Q: The target is an 8-oxo-dGTP diphosphatase from Halodesulfovibrio: MKKAITVVAGIVWDGERYLAARRPANAPFGGFWEFPGGKIEPGETPEAALVREFQEELDITPTEWKYWQTLTHEYEELIVTLLFFHITAFEGTLIPQEGHTVQWVMPHEACELDFLKADIPIVQALTTLA

The starting binder is a nanobody: QVQLVESGGGLVQPGGSLRLSCAASGITISDLVAGWYRQAPGKQRELVARSAKGRPPYYADSVKGRFTISRDNDKSTVYLQMNSLKPEDTAVYYCNIGKDGVNKYVDDSSWGQGTQVTVSS

Here is the predicted structure of the unmutated complex.
């Protein structure tokens, strides 16, 4: 039986652009782009995890969000379930806390960025949102 | 955790070449992300080259056209061919191999202990 984890990720919108975060070059998978987020902890709701992760990573508190979709990605020894939320409002000043570079991107621009494999279908889907 | 063994470092004159190897014995690497990083004294570790299935290789600007990352999936080994070496390439080179991750909290990548490359007359 493979290990299974569930993570939350957020798509933070500012008008037609959304936030992409680039991992620091000195970290594993450095230079890849991702949506901010992280593991849901035992006993934690997905929504609580979303708020906690954005506070930890970006020093912001999401205040309006909407669940969008779930992706499941299967590796040889691990199954990862990603819950994606749209975030349309937050409190605080967005300041990366963990060395990420951040960029507000049009959805089509994001297709040229090297996103983590699990995020690529989301990047593609965001190009077709009306 | 996977154990990685880097090798192929050494002392070389400017303009010379070296080929680094990173052996990841006992695992399949075909779907993994492999990166070569380097750390010069007093500097932070930096990404030099990255290979992942279905993606073009990445190279830092300082090494483009001189370094080539490759892999042999049958031998579970990642290589860095370094040509036209310069004194500024002197560093400890590290291999990092892990899943093409879903975010930073799914980090089960592994690092080797490093191999020294010294470019000097």
């Amino acid at each position: 039986m493979k290990k299974a984890i569930t993570v939350v990720a957020g798509i933070v919108w500012d008008g037609e652009r959304y936030l992409a975060a680039r991992r620091p070059a000195n970290a594993p998978f450095g230079g890849f782009w991702e949506f901010p987020g992280g593991k849901i902890e035992p006993g934690e709701t997905p929504e609580a995890a979303l708020v906690r992760e954005f506070q930890e990573e970006l020093d912001i508190t999401p205040t309006e969000w909407k669940y969008w979709q779930t992706l499941t990605h299967e590796y040889e020894e691990l199954i990862v379930t990603l819950l994606f939320f749209h975030i349309t409002a937050f409190e605080g000043t967005l300041i990366p806390q963990e060395g990420h570079t951040v960029q507000w991107v049009m959805p089509h621009e994001a297709c040229e960025l090297d996103f983590l494999k699990a995020d690529i279908p989301i990047v593609q889907a965001l190009t077709t949102l009306a | 955790q996977v154990q990685l063994v880097e090798s192929g470092g050494g002392l070389v004159q400017p303009g010379g070449s070296l080929r680094l190897s990173c052996a990841a014995s006992g695992i399949t690497i075909s779907d993994l992300v492999a990166g070569w990083y380097r750390q010069a004294p007093g500097k932070q570790r930096e990404l030099v080259a990255r290979s992942a299935k279905g993606r073009p290789p990445y190279y830092a600007d300082s090494v483009k056209g001189r370094f080539t990352i490759s892999r042999d999936n049958d031998k579970s080994t990642v290589y860095l061919q370094m040509n036209s070496l310069k004194p500024e390439d002197t560093a400890v080179y590290y291999c990092n191999i892990g899943k093409d991750g879903v975010n930073k909290y799914v980090d089960d990548s592994s690092w080797g202990q490093g191999t020294q490359v010294t470019v000097s007359s």

How does it sit?

A: Structures and changes in binding alike are computed here, not measured. Numbering is sequential along each chain, with no antibody scheme. The binder's V33, Y37, R50 and N96 gather around the target's A27 to F32 stretch, and its R55 hydrogen-bonds to the backbone of target F115. CDR3 reaches across to the target's Y75, L78, V80 and K117. Each trial is compared with the template, the best design so far.

Q: Is N to T at position 103 predicted to improve on the template?

A: No, the two come out roughly equal, so the template stays. This CDR3 asparagine only grazes the target's R23 and L116, and threonine is just as loosely placed near Y75, V80, L116 and A118. Neither seems to contribute much.

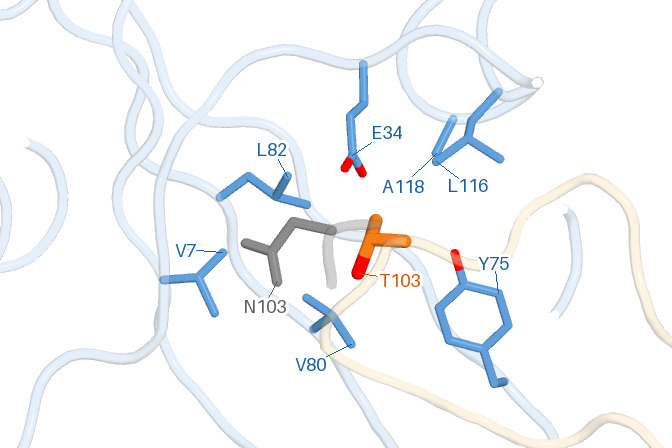
N to T at position 103 near target Y75, V80 and L116, with the old side chain gray, the new one orange and target residues blue. Throughout, dashed lines are the polar contacts of just the one model drawn; the text counts only contacts that most of the models share.

Q: Could N to W at position 96, V to W at 102 and V to T at 106 weaken the interaction?

A: Unlikely; they are predicted to strengthen it, and all three enter the template. In CDR3, W96 extends the packing on target P28 to F29. W102 packs against the target's L82, L116, A118 and D119, and its backbone hydrogen-bonds to Y75. T106 keeps target L78 but leaves I5. Large rings plausibly cover these mostly nonpolar surfaces better, though the gain belongs to the set.

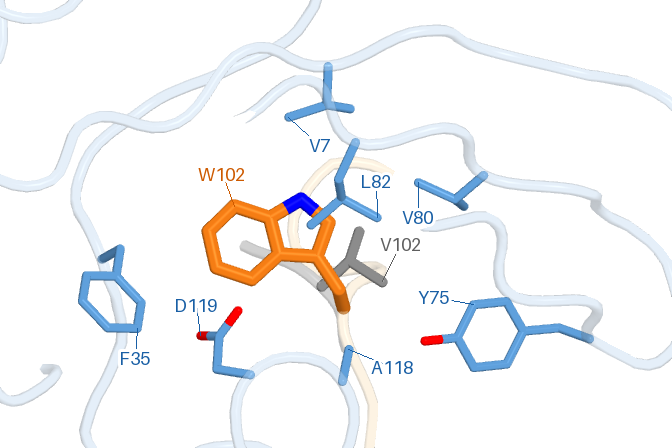
V to W at position 102, with target Y75, L82, A118 and D119.

Q: Should Y to L at position 58 and N to G at 103 go into affinity maturation?

A: Yes; the pair is predicted to boost binding and is carried forward. In CDR2, L58 settles against target G31, whereas tyrosine only brushed R22. G103 gives up packing on target Y75 and hardly touches F29. Glycine may let CDR3 bend more comfortably, but the two effects cannot be separated.

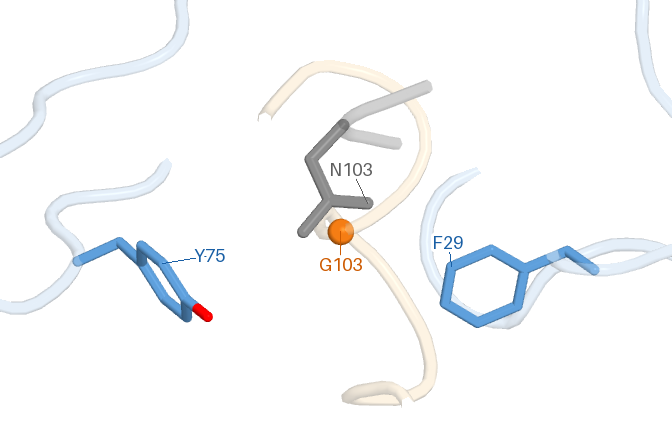
N to G at position 103, with target F29 and Y75.

Q: Do W to N at position 96, G to N at 103 and T to V at 106 make a better binder?

A: No, they are a large predicted step backward. N96 only skims the target's P28 and F29, N103 finds no steady partner, and V106 touches target L78 as threonine does. The missing tryptophan is the clearest loss, although all three reversions may contribute.

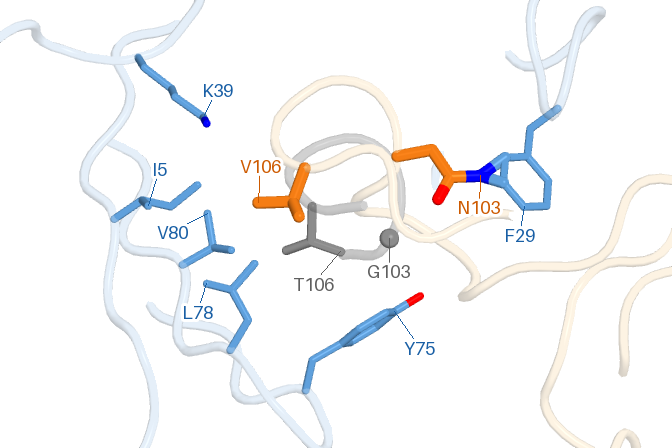
T to V at position 106 and G to N at 103, with target F29, Y75 and L78.

Q: Might V to Y at position 33 and W to Y at 96 loosen the binder's hold?

A: Yes, predicted binding falls sharply, and the variant has no reliable placement. In the template, CDR1's V33 lies against target F29 and F32, while W96 covers P28 and F29. Tyrosine could crowd the first site or underfill the second.

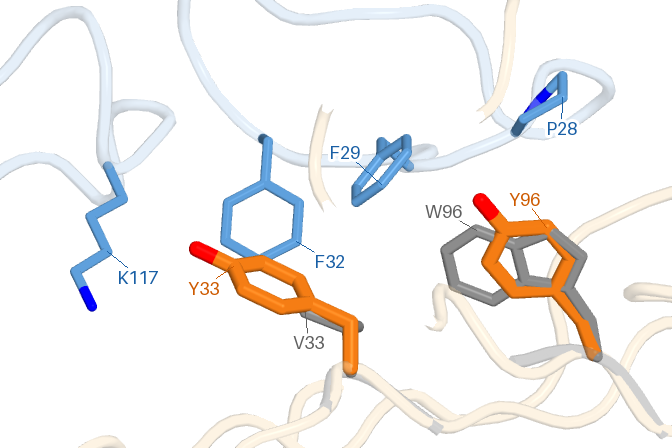
V to Y at position 33 and W to Y at 96, laid onto the earlier pose, with target P28, F29 and F32.

Q: Are D to S at position 100 and D to N at 108 worth taking forward?

A: No; they are predicted to undermine binding badly, leaving the pose uncertain. The template's D100 rests on target K117 and hydrogen-bonds to its backbone, which the shorter, neutral serine may not manage. D108 has no steady target contact, so any role for it would be indirect.

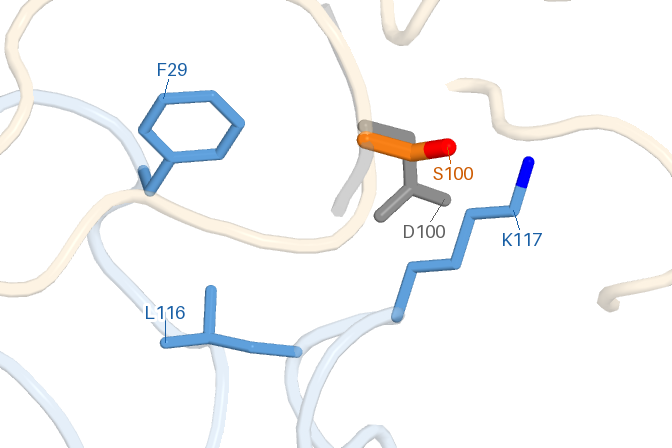
D to S at position 100, with target F29, L116 and K117.

Q: Would R to K at position 55 with D to G at 108 beat the template?

A: No, the prediction is far worse, with no trustworthy pose. In CDR2, R55 packs on the target's F32, forms a salt bridge with D114 and hydrogen-bonds to the F115 backbone. Lysine keeps the charge but lacks the flat, branched tip suited to these jobs. Losing D108 could also be responsible.

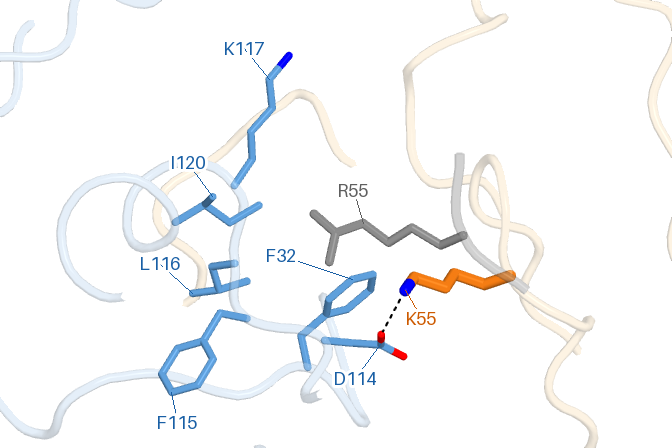
R to K at position 55, with target F32, D114 and F115.

Q: Could R to H at position 50 and G to P at 101 cost affinity?

A: Unlikely; the model favors them, and both join the template. H50 in CDR2 gives up arginine's salt bridge to target D114, but keeps the F32 contact and the hydrogen bond to the G30 backbone, and adds packing on F29 and G30. P101 rests on target Y75, while W102 gains a backbone-to-backbone hydrogen bond with target A118. A compact ring may suit the loop, and proline may steady CDR3.

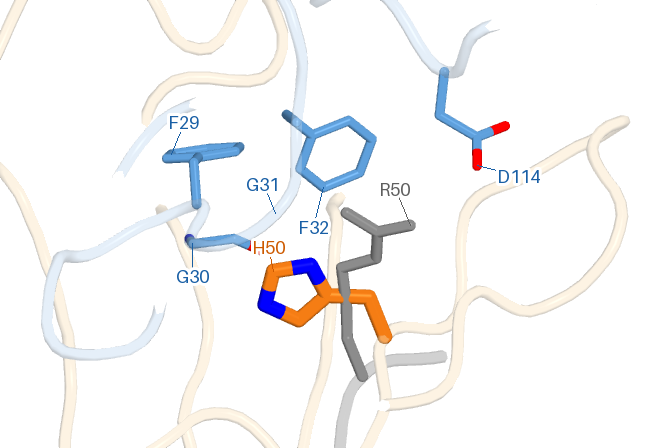
R to H at position 50, with target F29, G30, F32 and D114.

Q: Should maturation include D to F at position 100 and D to A at 108?

A: No; expected binding drops steeply. F100 packs on the target's Y75 and L78, but the backbone hydrogen bond from position 100 to Y75 disappears, and A108 makes no lasting contact. The binder's W102 also loses target H73, K117 and its bond to A118, suggesting that CDR3 is displaced.

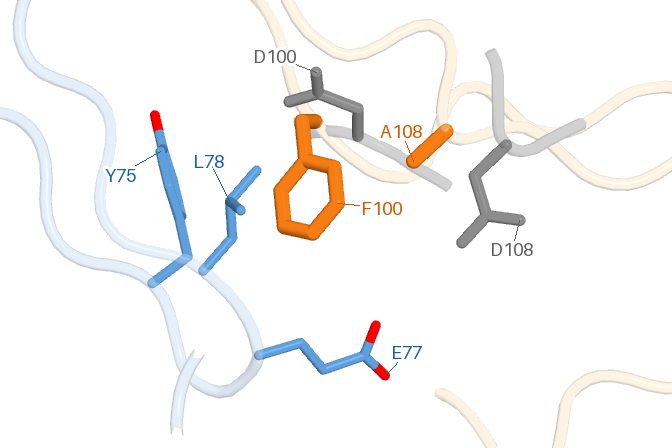
D to F at position 100 and D to A at 108, with target Y75, E77 and L78.

Q: Is D to Y at position 108 an improvement on its own?

A: No, it is a predicted step backward. Aspartate scarcely reaches target Y75, whereas tyrosine packs on Y75 and E77. Yet the binder's W102 shifts toward target V80 and L82, losing K117 and the A118 hydrogen bond. Every variant replacing D108 has fared worse, so it may support the loop's shape.

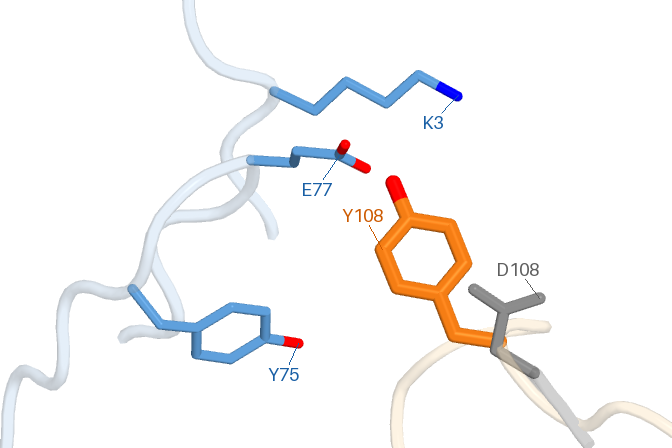
D to Y at position 108, with target K3, Y75 and E77.

Q: Could W to N at position 96 with P to G at 101 weaken binding?

A: Yes, and by a wide predicted margin. N96 loses target F29 and only grazes P28, while G101 leaves target Y75. The binder's D100 returns to target K117, apparently without making up for the two missing rings.

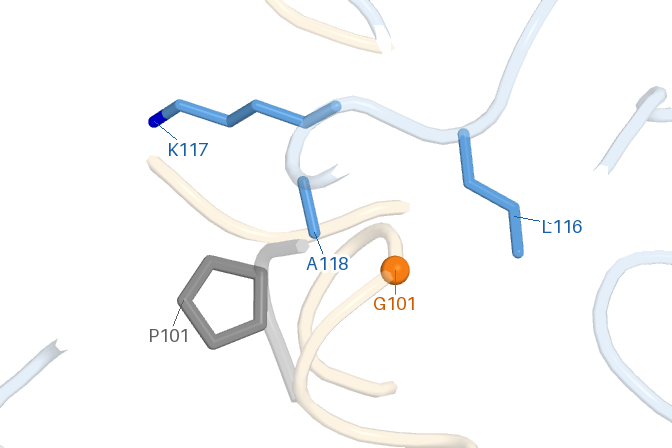
P to G at position 101, with the old binder laid onto the new pose beside target L116, K117 and A118.

Q: Does Y to H at position 105 belong in the maturation round?

A: Yes; it is predicted to boost binding and becomes part of the template. Tyrosine lies among the target's V7, H73, V80 and A118. Histidine instead packs on the strand residues K3, I5 and L78, and its side chain hydrogen-bonds to K39. The binder's D31 and L32 now reach target Y75, so the smaller polar ring may let neighboring loops seat better.

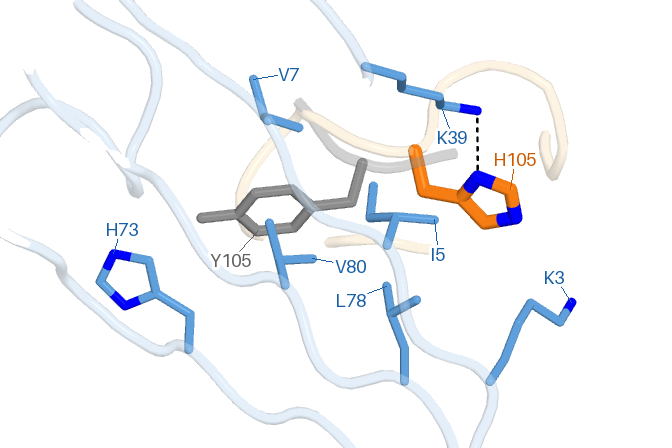
Y to H at position 105, with target K3, I5, K39 and L78.

Q: Are R to G at position 55 and K to Y at 99 expected to outdo the template?

A: No, they are expected to do much worse, and no dependable pose emerges. Glycine removes the side chain that lies on target F32 and bonds to the F115 backbone. K99 only brushes target Y75, and a bulky replacement might disturb CDR3. Either substitution could be the cause.

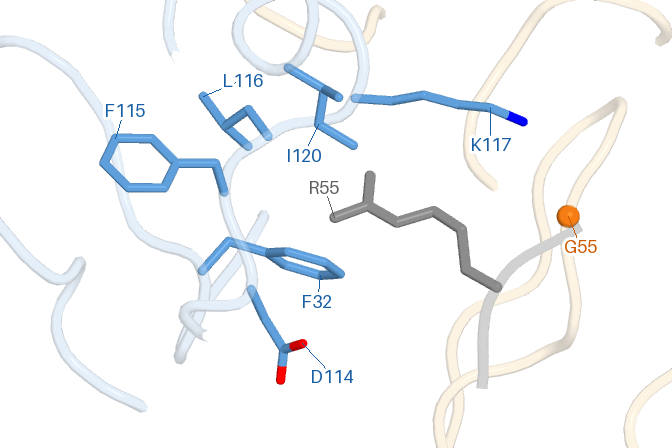
R to G at position 55, with target F32, D114 and F115.

Q: Might P to R at position 101 hurt the interaction?

A: Yes, it is predicted to weaken it greatly. Arginine keeps the packing on target Y75, adding a backbone hydrogen bond there and a salt bridge to E77. However, the binder's D31 and L32 lose Y75, and its D100 loses target L78. Proline's compact rigidity seems to be worth more than an added charge pair.

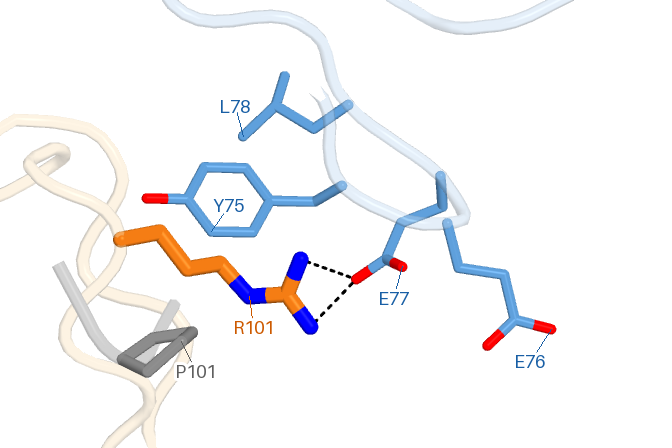
P to R at position 101, with target Y75, E77 and L78.

Q: Should L to S at position 32 and H to F at 105 be adopted?

A: No; together they reduce predicted binding. S32 in CDR1 no longer holds target Y75. F105 spreads further along the target's strands, adding A4, I79 and V80, but its side chain cannot hydrogen-bond to K39. The wider packing apparently fails to offset one or both losses.

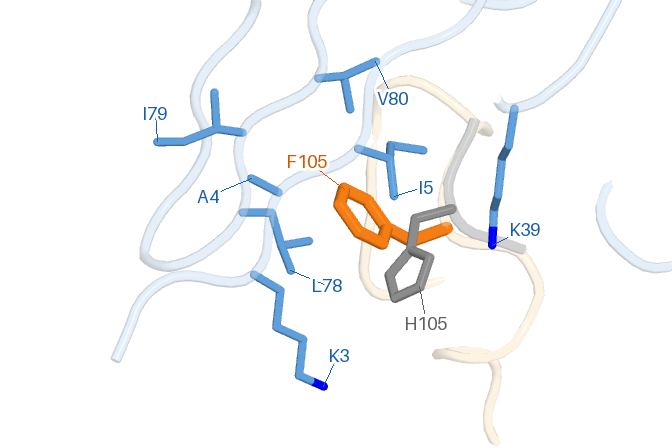
H to F at position 105, with target I5, K39, L78 and V80.

Q: Does W to H at position 96 improve on the template?

A: No, it is a major step backward in the prediction. Histidine still touches the target's P28 and F29, but the binder's Y37 loses packing on target A27, and its D31 and L32 leave target Y75. This lone substitution suggests that tryptophan's broad nonpolar face matters, consistent with the asparagine and tyrosine variants.

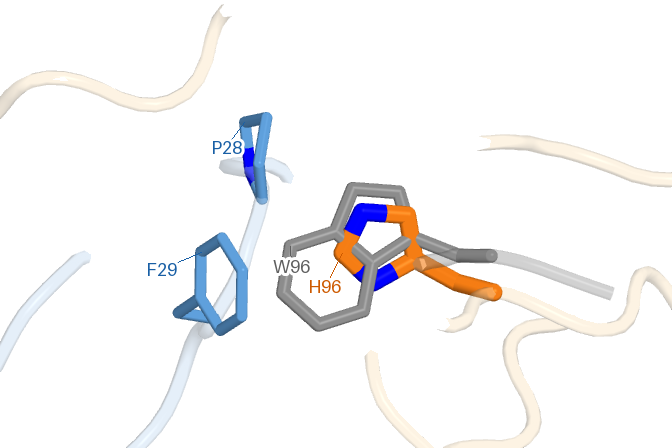
W to H at position 96, with target P28 and F29.

Q: Could W to I at position 102 and T to V at 106 weaken the complex?

A: Yes, the predicted loss is large. I102 still packs on target H73 and A118 and adds Y75 and V80, but loses K117 and the hydrogen bonds to the E74 and A118 backbones. V106 leaves the target's P28 and F29, which threonine now touches. Isoleucine may be too small to bridge strand and helix, though the pair shares the outcome.

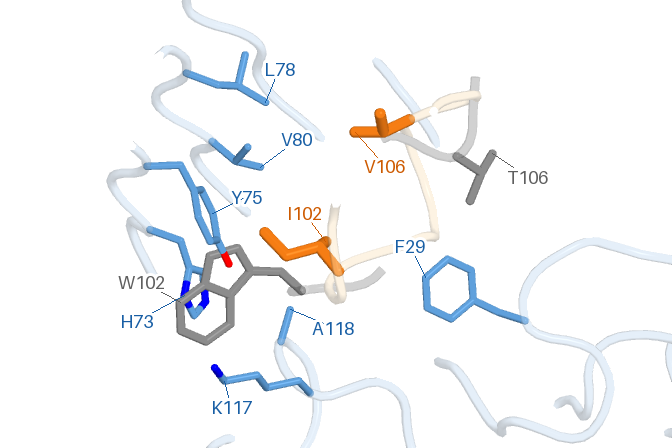
W to I at position 102 and T to V at 106, with target F29, H73, K117 and A118.

Q: Which design comes out best overall?

A: The template carrying H50, L58, W96, P101, W102, G103, H105 and T106. It is predicted to bind far better than the start, with a confidently modelled interface.

Its sequence is: QVQLVESGGGLVQPGGSLRLSCAASGITISDLVAGWYRQAPGKQRELVAHSAKGRPPLYADSVKGRFTISRDNDKSTVYLQMNSLKPEDTAVYYCWIGKDPWGKHTDDSSWGQGTQVTVSS

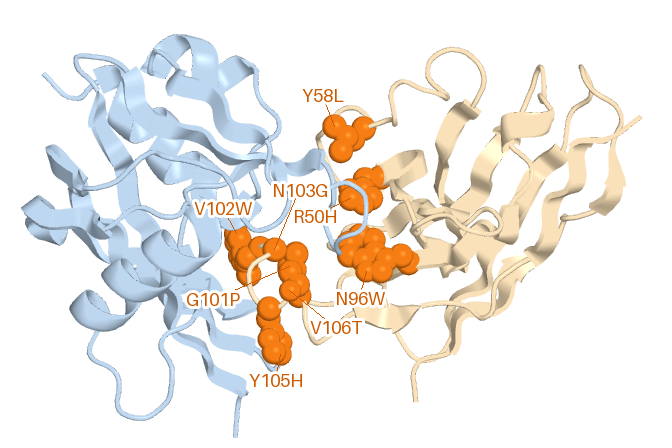
The whole final complex, with the target pale blue, the binder pale orange and side chains that differ from the start as orange spheres.

Q: What does this target want from a binder?

A: Around the target's P28 to F32, the predictions favor a large nonpolar ring at binder position 96, alongside compact V33, H50 and L58, with Y37 bonding to the loop's backbone and R55 reaching F115. Between the target's H73 strand and A118 helix they favor tryptophan at 102, with rigid P101 and the binder's L32 against target Y75. The binder's K104 pairs with target E34 and D119, and a small polar ring at 105 suits target I5, L78 and K39.

They disfavor shrinking W96, putting arginine at 101 or placing tyrosine at 108. Replacing R55, D100 or W102 also looks risky, though those losses come only in combinations. An added contact tends not to pay when CDR3 loses its hold elsewhere.